# Designing a minibinder against a Bacteroidota nucleotidyl transferase domain protein

The target is a polymerase nucleotidyl transferase domain-containing protein from Bacteroidota.

Target sequence: MTQNQNMNNIIISTLKEFHPERIGIFGSYAREENTHESDLDILVRFKDGITLLQLIDLENQLSEKLGVKVDLVTEGALTNKKLRKYIQKDLKIIFG

Starting binder: SEEDAAEDARLEAQGPPEALPLFAELRRYFSPADIRVLKRSALASAPAFERFARKTLRKFRRYGYGHTAREIRAIDRIFRQTLAVARREDIGNQ

Here is the predicted structure of the unmutated complex.
């Protein structure tokens, strides 16, 4: 199992509790331009939604398990169309 | 739920009266579940509340979460006032 496959499996298993419909990676990790200071940027769509607290808690769990800073974002939070377009250009789907 | 309502009453009874109007203002921006966490964090310690508030504001500033810049400034102000109350409670409990 590759390092990326192991990372993706940790992401999927951690988020599965809230029944995600789609999970993707974007930003420097998706472009394979990441450094050890880079955030791991994750975009997720949950079927029934999630509170901000639950999202931050999942983010903290992911950061701890993966040993990197994680920025976890829901699709519903992307109200800025320009930002959404830029994220979708890089988006690498790992689930859904 | 009845369990959520009981938790709400318990958190309100334990908190300082100064914080009640601040959490009432925050309910305009946050779900009941989020308000319960904010209350628990502030009651636990001022540093715990500060960490949660800082991460929350960072997400609002970067992603919006349906809030205008004006609303984010209002939330920031309320968080700072809540943190001041939490700090007084931490000192008073020592």
């Amino acid at each position: 199992m590759t390092q990326n496959q192991n990372m993706n499996n940790i992401i999927i298993s951690t988020l599965k509790e809230f029944h995600p419909e789609r999970i993707g990676i974007f930003g420097s990790y998706a472009r394979e331009e990441n450094t050890h200071e880079s955030d791991l940027d994750i975009l997720v769509r949950f079927k029934d939604g999630i509170t901000l607290l639950q999202l931050i808690d999942l983010e903290n769990q992911l950061s701890e398990k993966l040993g990197v800073k994680v920025d976890l974002v829901t699709e519903g939070a992307l109200t800025n169309k320009k930002l959404r377009k830029y994220i979708q250009k890089d988006l690498k789907i790992i689930f859904g | 739920s009845e369990e959520d309502a009981a938790e709400d009453a318990r958190l309100e009874a334990q908190g300082p009266p100064e914080a009640l109007p601040l959490f009432a203002e925050l309910r305009r921006y946050f779900s009941p579940a989020d308000i319960r966490v904010l209350k628990r964090s502030a009651l636990a310690s001022a540093p715990a509340f500060e960490r949660f508030a800082r991460k929350t504001l960072r997400k609002f500033r970067r992603y919006g979460y349906g809030h205008t810049a004006r609303e984010i400034r209002a939330i920031d102000r309320i968080f700072r006032q809540t943190l001041a109350v939490a700090r007084r409670e931490d000192i008073g409990n020592q």

All structures and outcomes here are computed rather than measured, with each effect judged by comparing predicted interfaces.

## Helix 4 and its neighbours

Binder Lys59, on helix 4, forms salt bridges with target Glu59 and Asp71, rests against Ile56 and hydrogen-bonds to the Leu72 backbone. Binder Tyr63 hydrogen-bonds to target Asp71 and touches Val73. What happens on mutating lysine 59 to arginine and tyrosine 63 to methionine?

Predicted binding goes down. The mutant cannot be placed reliably on the target, and either mutation could be responsible.

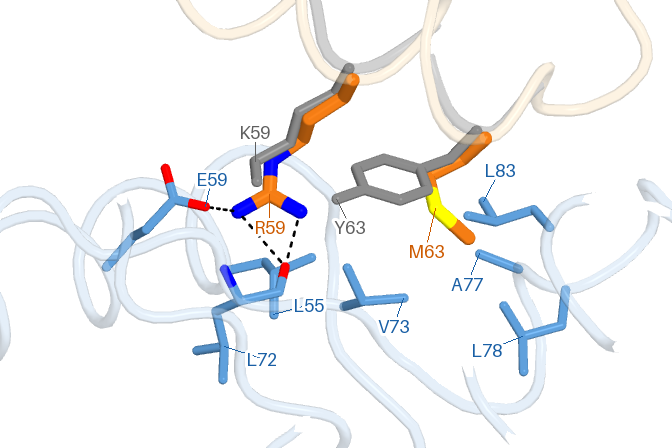
Lysine 59 to arginine and tyrosine 63 to methionine near target Glu59, Leu72 and Val73, with old side chains gray, new ones orange and target residues blue. Dashes in these pictures mark polar contacts in a single prediction; a bond that most other predictions lack is treated as absent in the text.

Binder Phe60 touches target Leu52, while binder Arg62 pairs with target Asp41 and Asp71. Should phenylalanine 60 to leucine with arginine 62 to lysine be avoided?

Not necessarily; the prediction is neutral. Leu60 makes no lasting contact and Lys62 keeps only target Asp71, so the lost contacts seem dispensable.

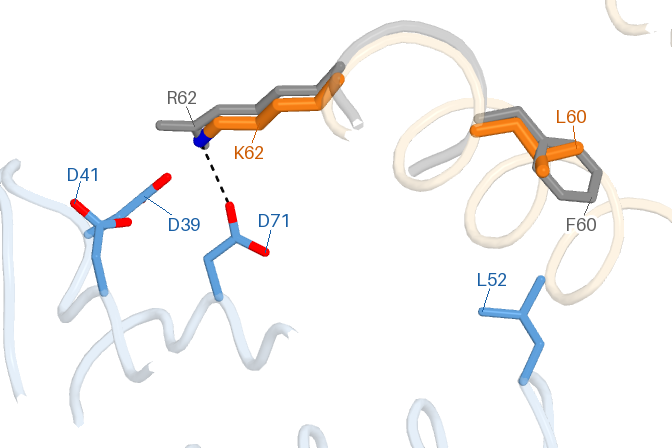
Phenylalanine 60 to leucine and arginine 62 to lysine, with target Asp41, Leu52 and Asp71.

Does arginine 62 to lysine alone, facing those same aspartates, make the design bind less or more avidly?

About equally avidly, as modelled. Lysine still pairs with target Asp41 and Asp71, suggesting that either positive side chain serves.

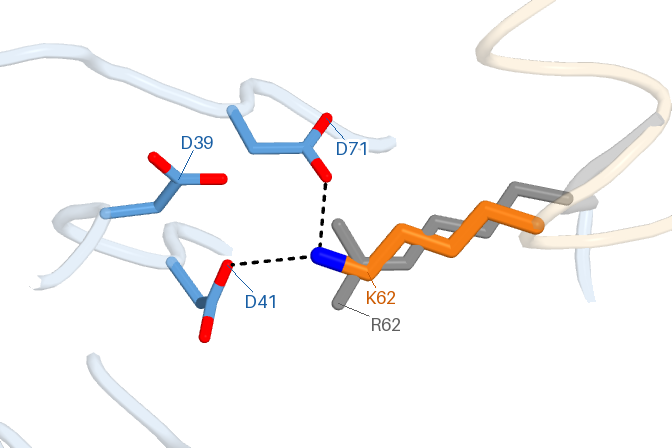
Arginine 62 to lysine, with target Asp39, Asp41 and Asp71.

Binder Ala33, on helix 3, grazes target Thr51, and binder Thr56, on helix 4, lies against target Leu52. What follows from alanine 33 to leucine plus threonine 56 to glutamate?

Predicted binding falls steeply, leaving no dependable pose. A charge beside a hydrophobic leucine may be costly, though neither mutation is tested alone.

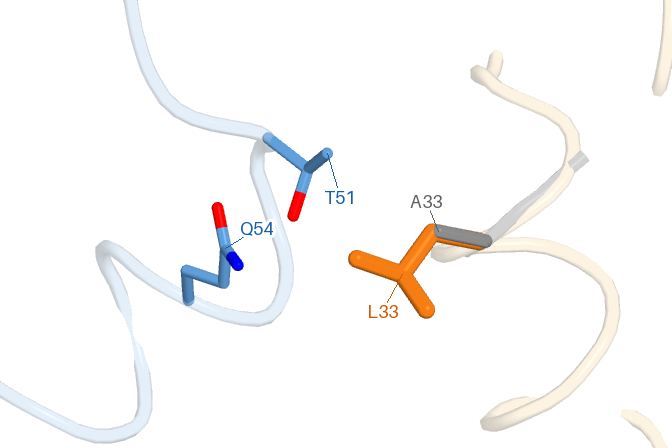
Alanine 33 to leucine, laid onto the earlier design's pose, with target Thr51 and Gln54.

On helix 4, binder Lys55 forms a salt bridge with target Glu59 and a hydrogen bond with Asn60. Should lysine 55 to glutamine be avoided?

Not necessarily; computed binding holds steady. Glutamine keeps the bond to target Asn60 and leans on Ile56, so the charge appears optional.

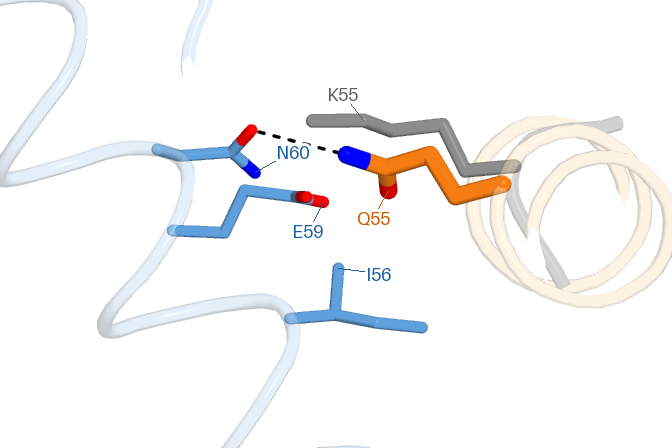
Lysine 55 to glutamine, with target Ile56, Glu59 and Asn60.

Lysine 59 to isoleucine replaces the binder's link between target Glu59, Asp71 and Leu72. Does this mutant bind less or more avidly than the best design so far?

Far less avidly, the prediction says, and its placement is uncertain. Short, branched isoleucine can form neither salt bridges nor side-chain hydrogen bonds, which probably contributes.

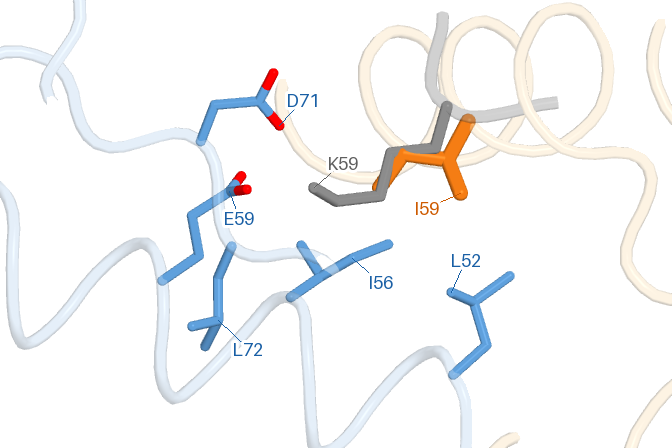
Lysine 59 to isoleucine, with target Ile56, Glu59, Asp71 and Leu72.

Binder Ala33 only brushes target Thr51. What does alanine 33 to histidine do to binding?

It is expected to stay put. Histidine settles against target Thr51, but that contact apparently adds little.

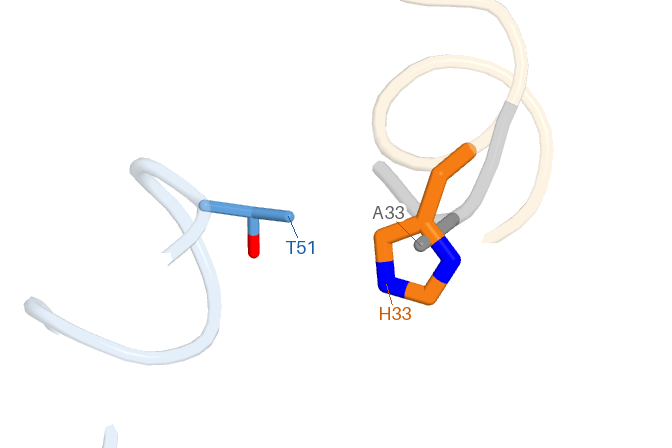
Alanine 33 to histidine, with target Thr51.

## The target's strand and the helix bearing Glu59

Binder Tyr63 lies over target strand residues Asp71 and Val73, and binder loop residue Gly66 skims target Thr79. Should tyrosine 63 to arginine with glycine 66 to serine be avoided?

Yes, predicted binding drops sharply, and no clear pose emerges. Arginine may be a poor substitute for the ring's packing, or the loop may need glycine's flexibility.

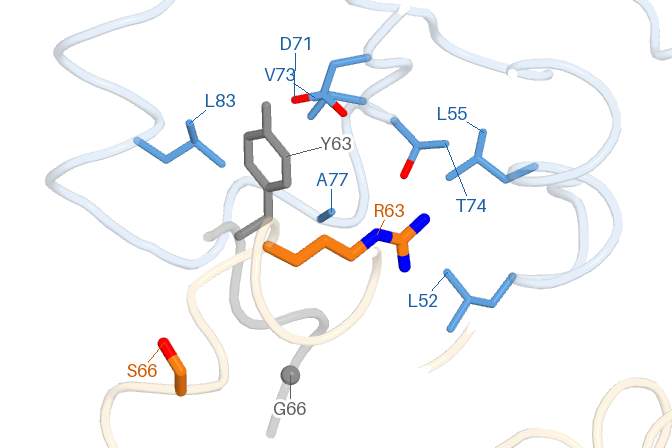
Tyrosine 63 to arginine and glycine 66 to serine, with target Asp71, Val73 and Leu83.

Binder Asp34, on helix 3, hydrogen-bonds to target Thr51 and the backbone of Leu52 and Leu53. Is binding weaker or stronger with aspartate 34 to glutamate plus lysine 59 to arginine, opposite target Glu59 and Asp71?

It is predicted to be weaker, with the arrangement unresolved. Both mutations keep the charge but lengthen the side chain, hinting that geometry matters.

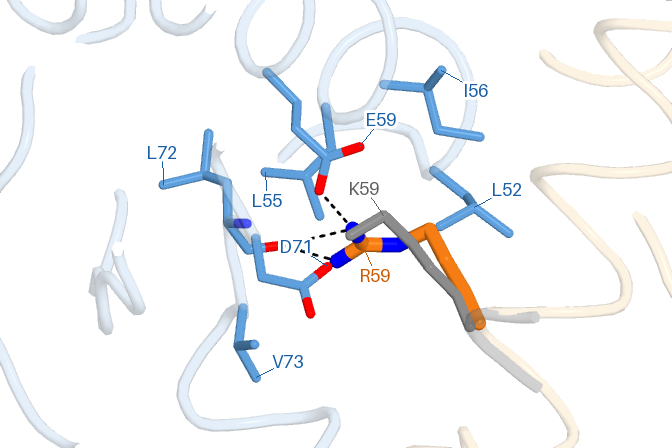
Lysine 59 to arginine in the double mutant, with target Glu59, Asp71 and Leu72.

What happens when lysine 59 to arginine faces those acidic target residues as the only mutation?

Computed binding goes down, again without a trustworthy pose. Arginine's broad tip may fit poorly where lysine's compact amine sits. This could account for the losses in both double mutants containing it.

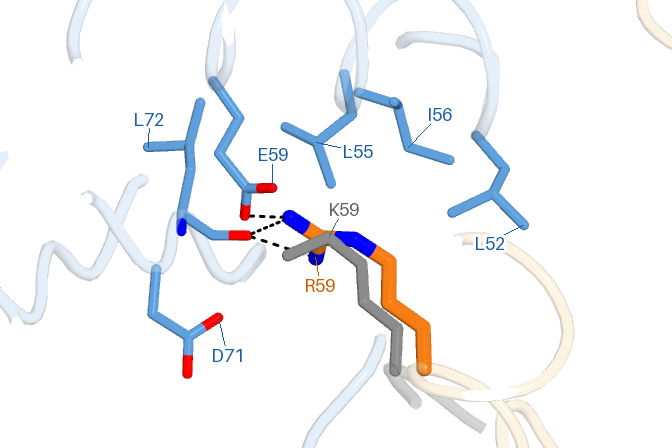
Lysine 59 to arginine alone, with target Ile56, Glu59, Asp71 and Leu72.

Binder Lys59 also lies against hydrophobic target Ile56. Should lysine 59 to methionine be avoided?

Yes, modelled binding drops, and the contacts cannot be assigned. Methionine resembles lysine in shape but lacks its amine, suggesting that packing alone is insufficient.

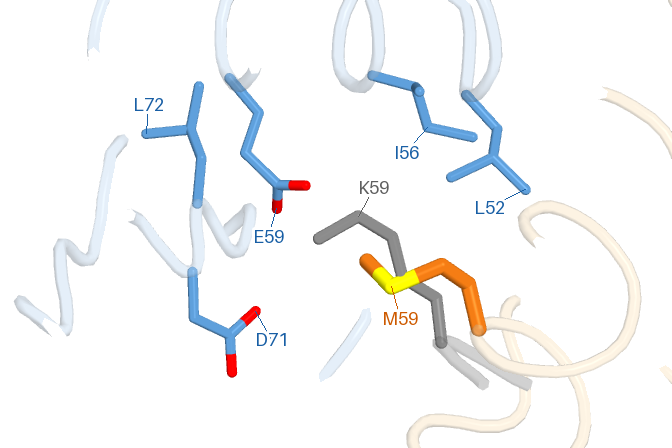
Lysine 59 to methionine, with target Ile56, Glu59 and Asp71.

Binder Lys55 reaches target Glu59 and Asn60. Does the lysine 55 to tyrosine mutant bind less or more avidly?

Less avidly, by prediction, with no settled placement. Since uncharged glutamine is tolerated, the ring's bulk is a likelier cause than the missing charge.

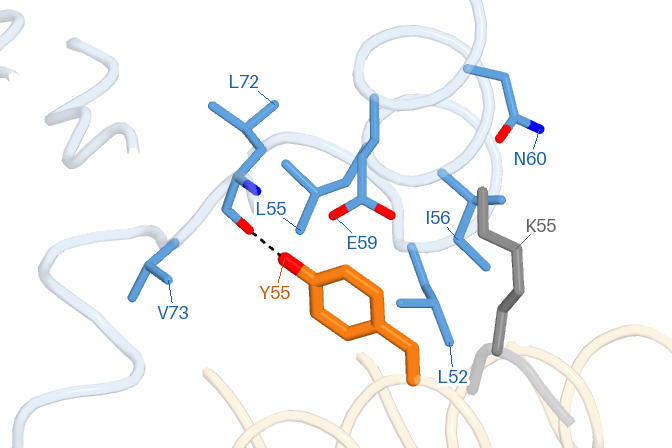
Lysine 55 to tyrosine, with target Ile56, Glu59 and Asn60.

Both of these binder lysines pair with target Glu59. What becomes of binding with lysine 55 to threonine and lysine 59 to threonine?

It is expected to fall, and the pose is uncertain. Threonines probably cannot reach the same partners, though their separate effects are unknown. The starting binder remains the best design so far.

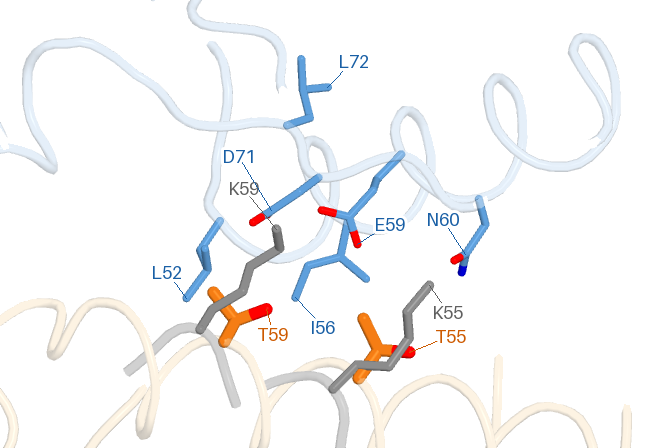
Lysines 55 and 59 to threonine, with target Glu59, Asn60 and Asp71.

## Around target Thr51 and Leu53

Binder loop residue Ser31 just reaches target Thr51, and binder Val37, on helix 3, touches target Leu53. Should serine 31 to proline with valine 37 to threonine be avoided?

No, the pair greatly boosts predicted binding and is carried forward. Pro31 rests on target Thr51, and Thr37 keeps the Leu53 contact. Binder Phe30 gains contact with target Leu53, and binder Arg51 with target Asn60. Proline may stiffen the approach to helix 3, but neither mutation can be credited alone.

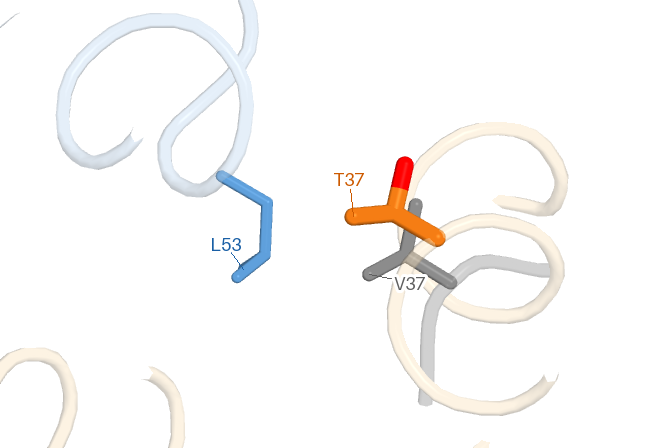
Valine 37 to threonine, with target Leu53.

## Between target Asn60 and Asp71

In this new background, binder Arg58, on helix 4, pairs with target Asp39, while binder Lys59 retains its polar network. Does arginine 58 to lysine plus lysine 59 to leucine weaken or strengthen binding?

Modelled binding is far weaker. Lys58 merely grazes target Asp71, and Leu59 keeps only target Ile56. Losing the lysine's network is a plausible cause, given the earlier single mutants, although position 58 may contribute.

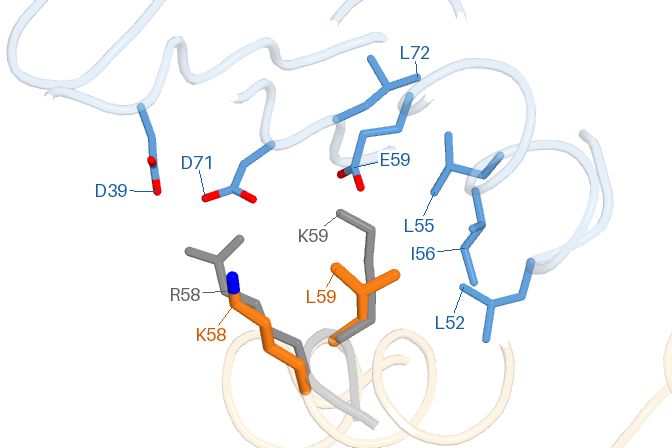
Arginine 58 to lysine and lysine 59 to leucine, with target Asp39, Ile56, Glu59 and Asp71.

Binder Arg51 hydrogen-bonds to target Asn60, and binder Tyr63 now touches target Asp71, Val73, Leu78 and Leu83. What happens with arginine 51 to proline and tyrosine 63 to arginine?

Predicted binding plunges, with no convincing pose. Proline may distort helix 4, and arginine may suit the largely hydrophobic patch poorly.

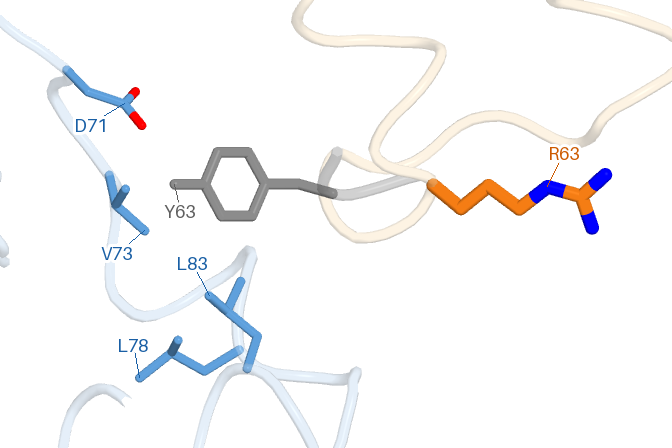
Tyrosine 63 to arginine, with target Asp71, Val73, Leu78 and Leu83.

Binder Lys55 contacts target Ile56, Glu59 and Asn60, while binder Arg62 pairs with target Asp71. Should lysine 55 to glutamine with arginine 62 to asparagine be avoided?

No, computed binding improves, making this the best design so far. Gln55 holds target Ile56 and Asn60, and Asn62 lightly brushes target Leu83. Salt bridges are lost, so the contacts do not explain the gain.

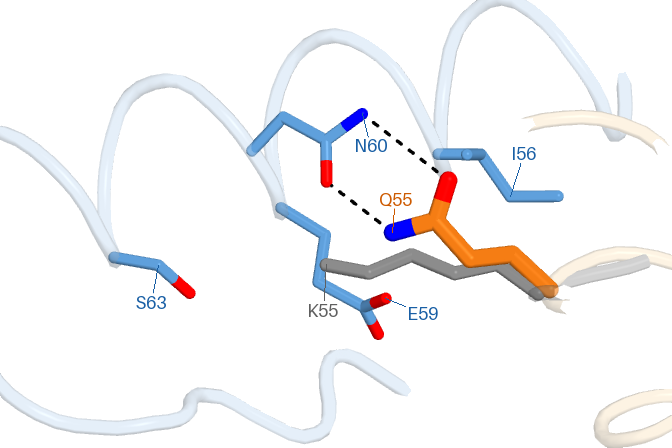
Lysine 55 to glutamine, with target Ile56, Glu59, Asn60 and Ser63.

## The start of the target's helix

Binder Phe52, on helix 4, sits against target Leu53 and Ile56. Does the phenylalanine 52 to leucine mutant bind less or more avidly?

More avidly, as predicted, and the mutation is kept. The new leucine touches only target Leu53, and binder Asp34 loses its bond to the target's Leu52 backbone. A smaller side chain may fit more easily, though the contacts leave the reason open.

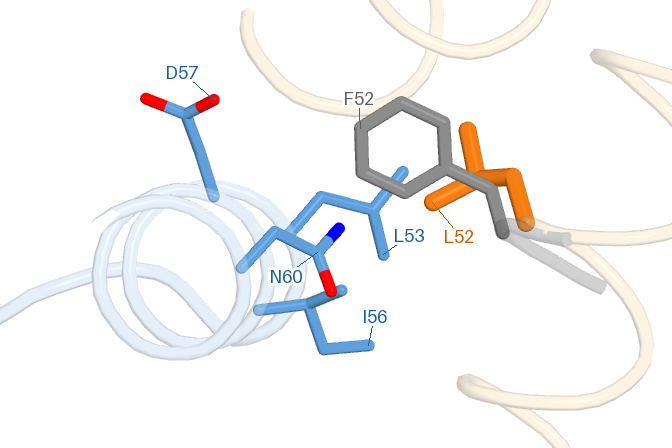
Phenylalanine 52 to leucine, with target Leu53, Ile56 and Asp57.

Binder Asp34 still hydrogen-bonds to target Thr51 and the Leu53 backbone. What happens to binding with aspartate 34 to histidine?

It is predicted to fall steeply, so aspartate stays. Histidine touches target Leu52 and Leu53 without those hydrogen bonds, and binder Phe30, Pro31 and Leu38 lose contacts. Aspartate probably caps the target helix, where exposed backbone amides favor a small, negative partner.

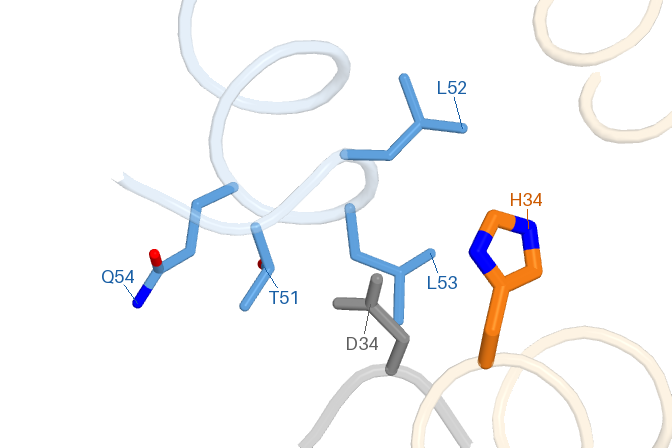
Aspartate 34 to histidine, with target Thr51, Leu52 and Leu53.

## The whole interface

The best design overall carries serine 31 to proline, valine 37 to threonine, phenylalanine 52 to leucine, lysine 55 to glutamine and arginine 62 to asparagine. Its interface is confidently modelled, and its predicted binding is far better than that of the starting binder.

Final sequence: SEEDAAEDARLEAQGPPEALPLFAELRRYFPPADIRTLKRSALASAPAFERLARQTLRKFRNYGYGHTAREIRAIDRIFRQTLAVARREDIGNQ

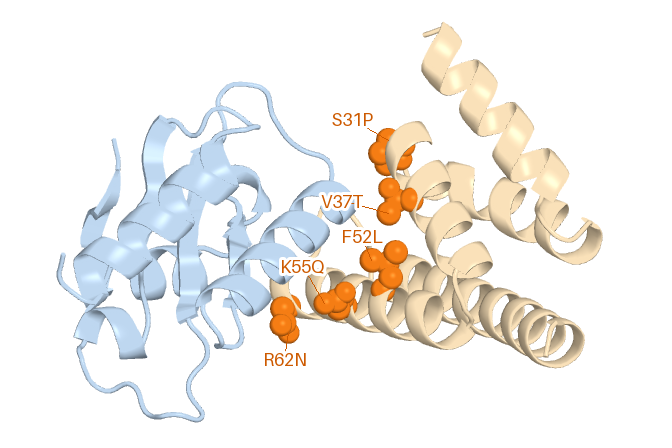
The final complex, with the target pale blue, the binder pale orange and side chains that differ from the start as orange spheres.

The predictions favor precise polar anchors on the binder: aspartate at 34 for target Thr51 and the Leu53 backbone, and lysine at 59 for target Glu59, Asp71 and the Leu72 backbone. Tyrosine at 63 also seems worth keeping over the target's strand, although it is only ever mutated alongside another residue.

Around target Thr51 and Leu53, they favor binder Pro31 and Thr37 together, with leucine at binder position 52. Along helix 4, they prefer the neutral polar pair Gln55 and Asn62.

They argue against histidine at binder position 34, tyrosine at 55, and every tested replacement of Lys59, even arginine. Glutamate at 56, proline at 51 and arginine at 63 also deserve caution, on the weaker evidence of double mutants.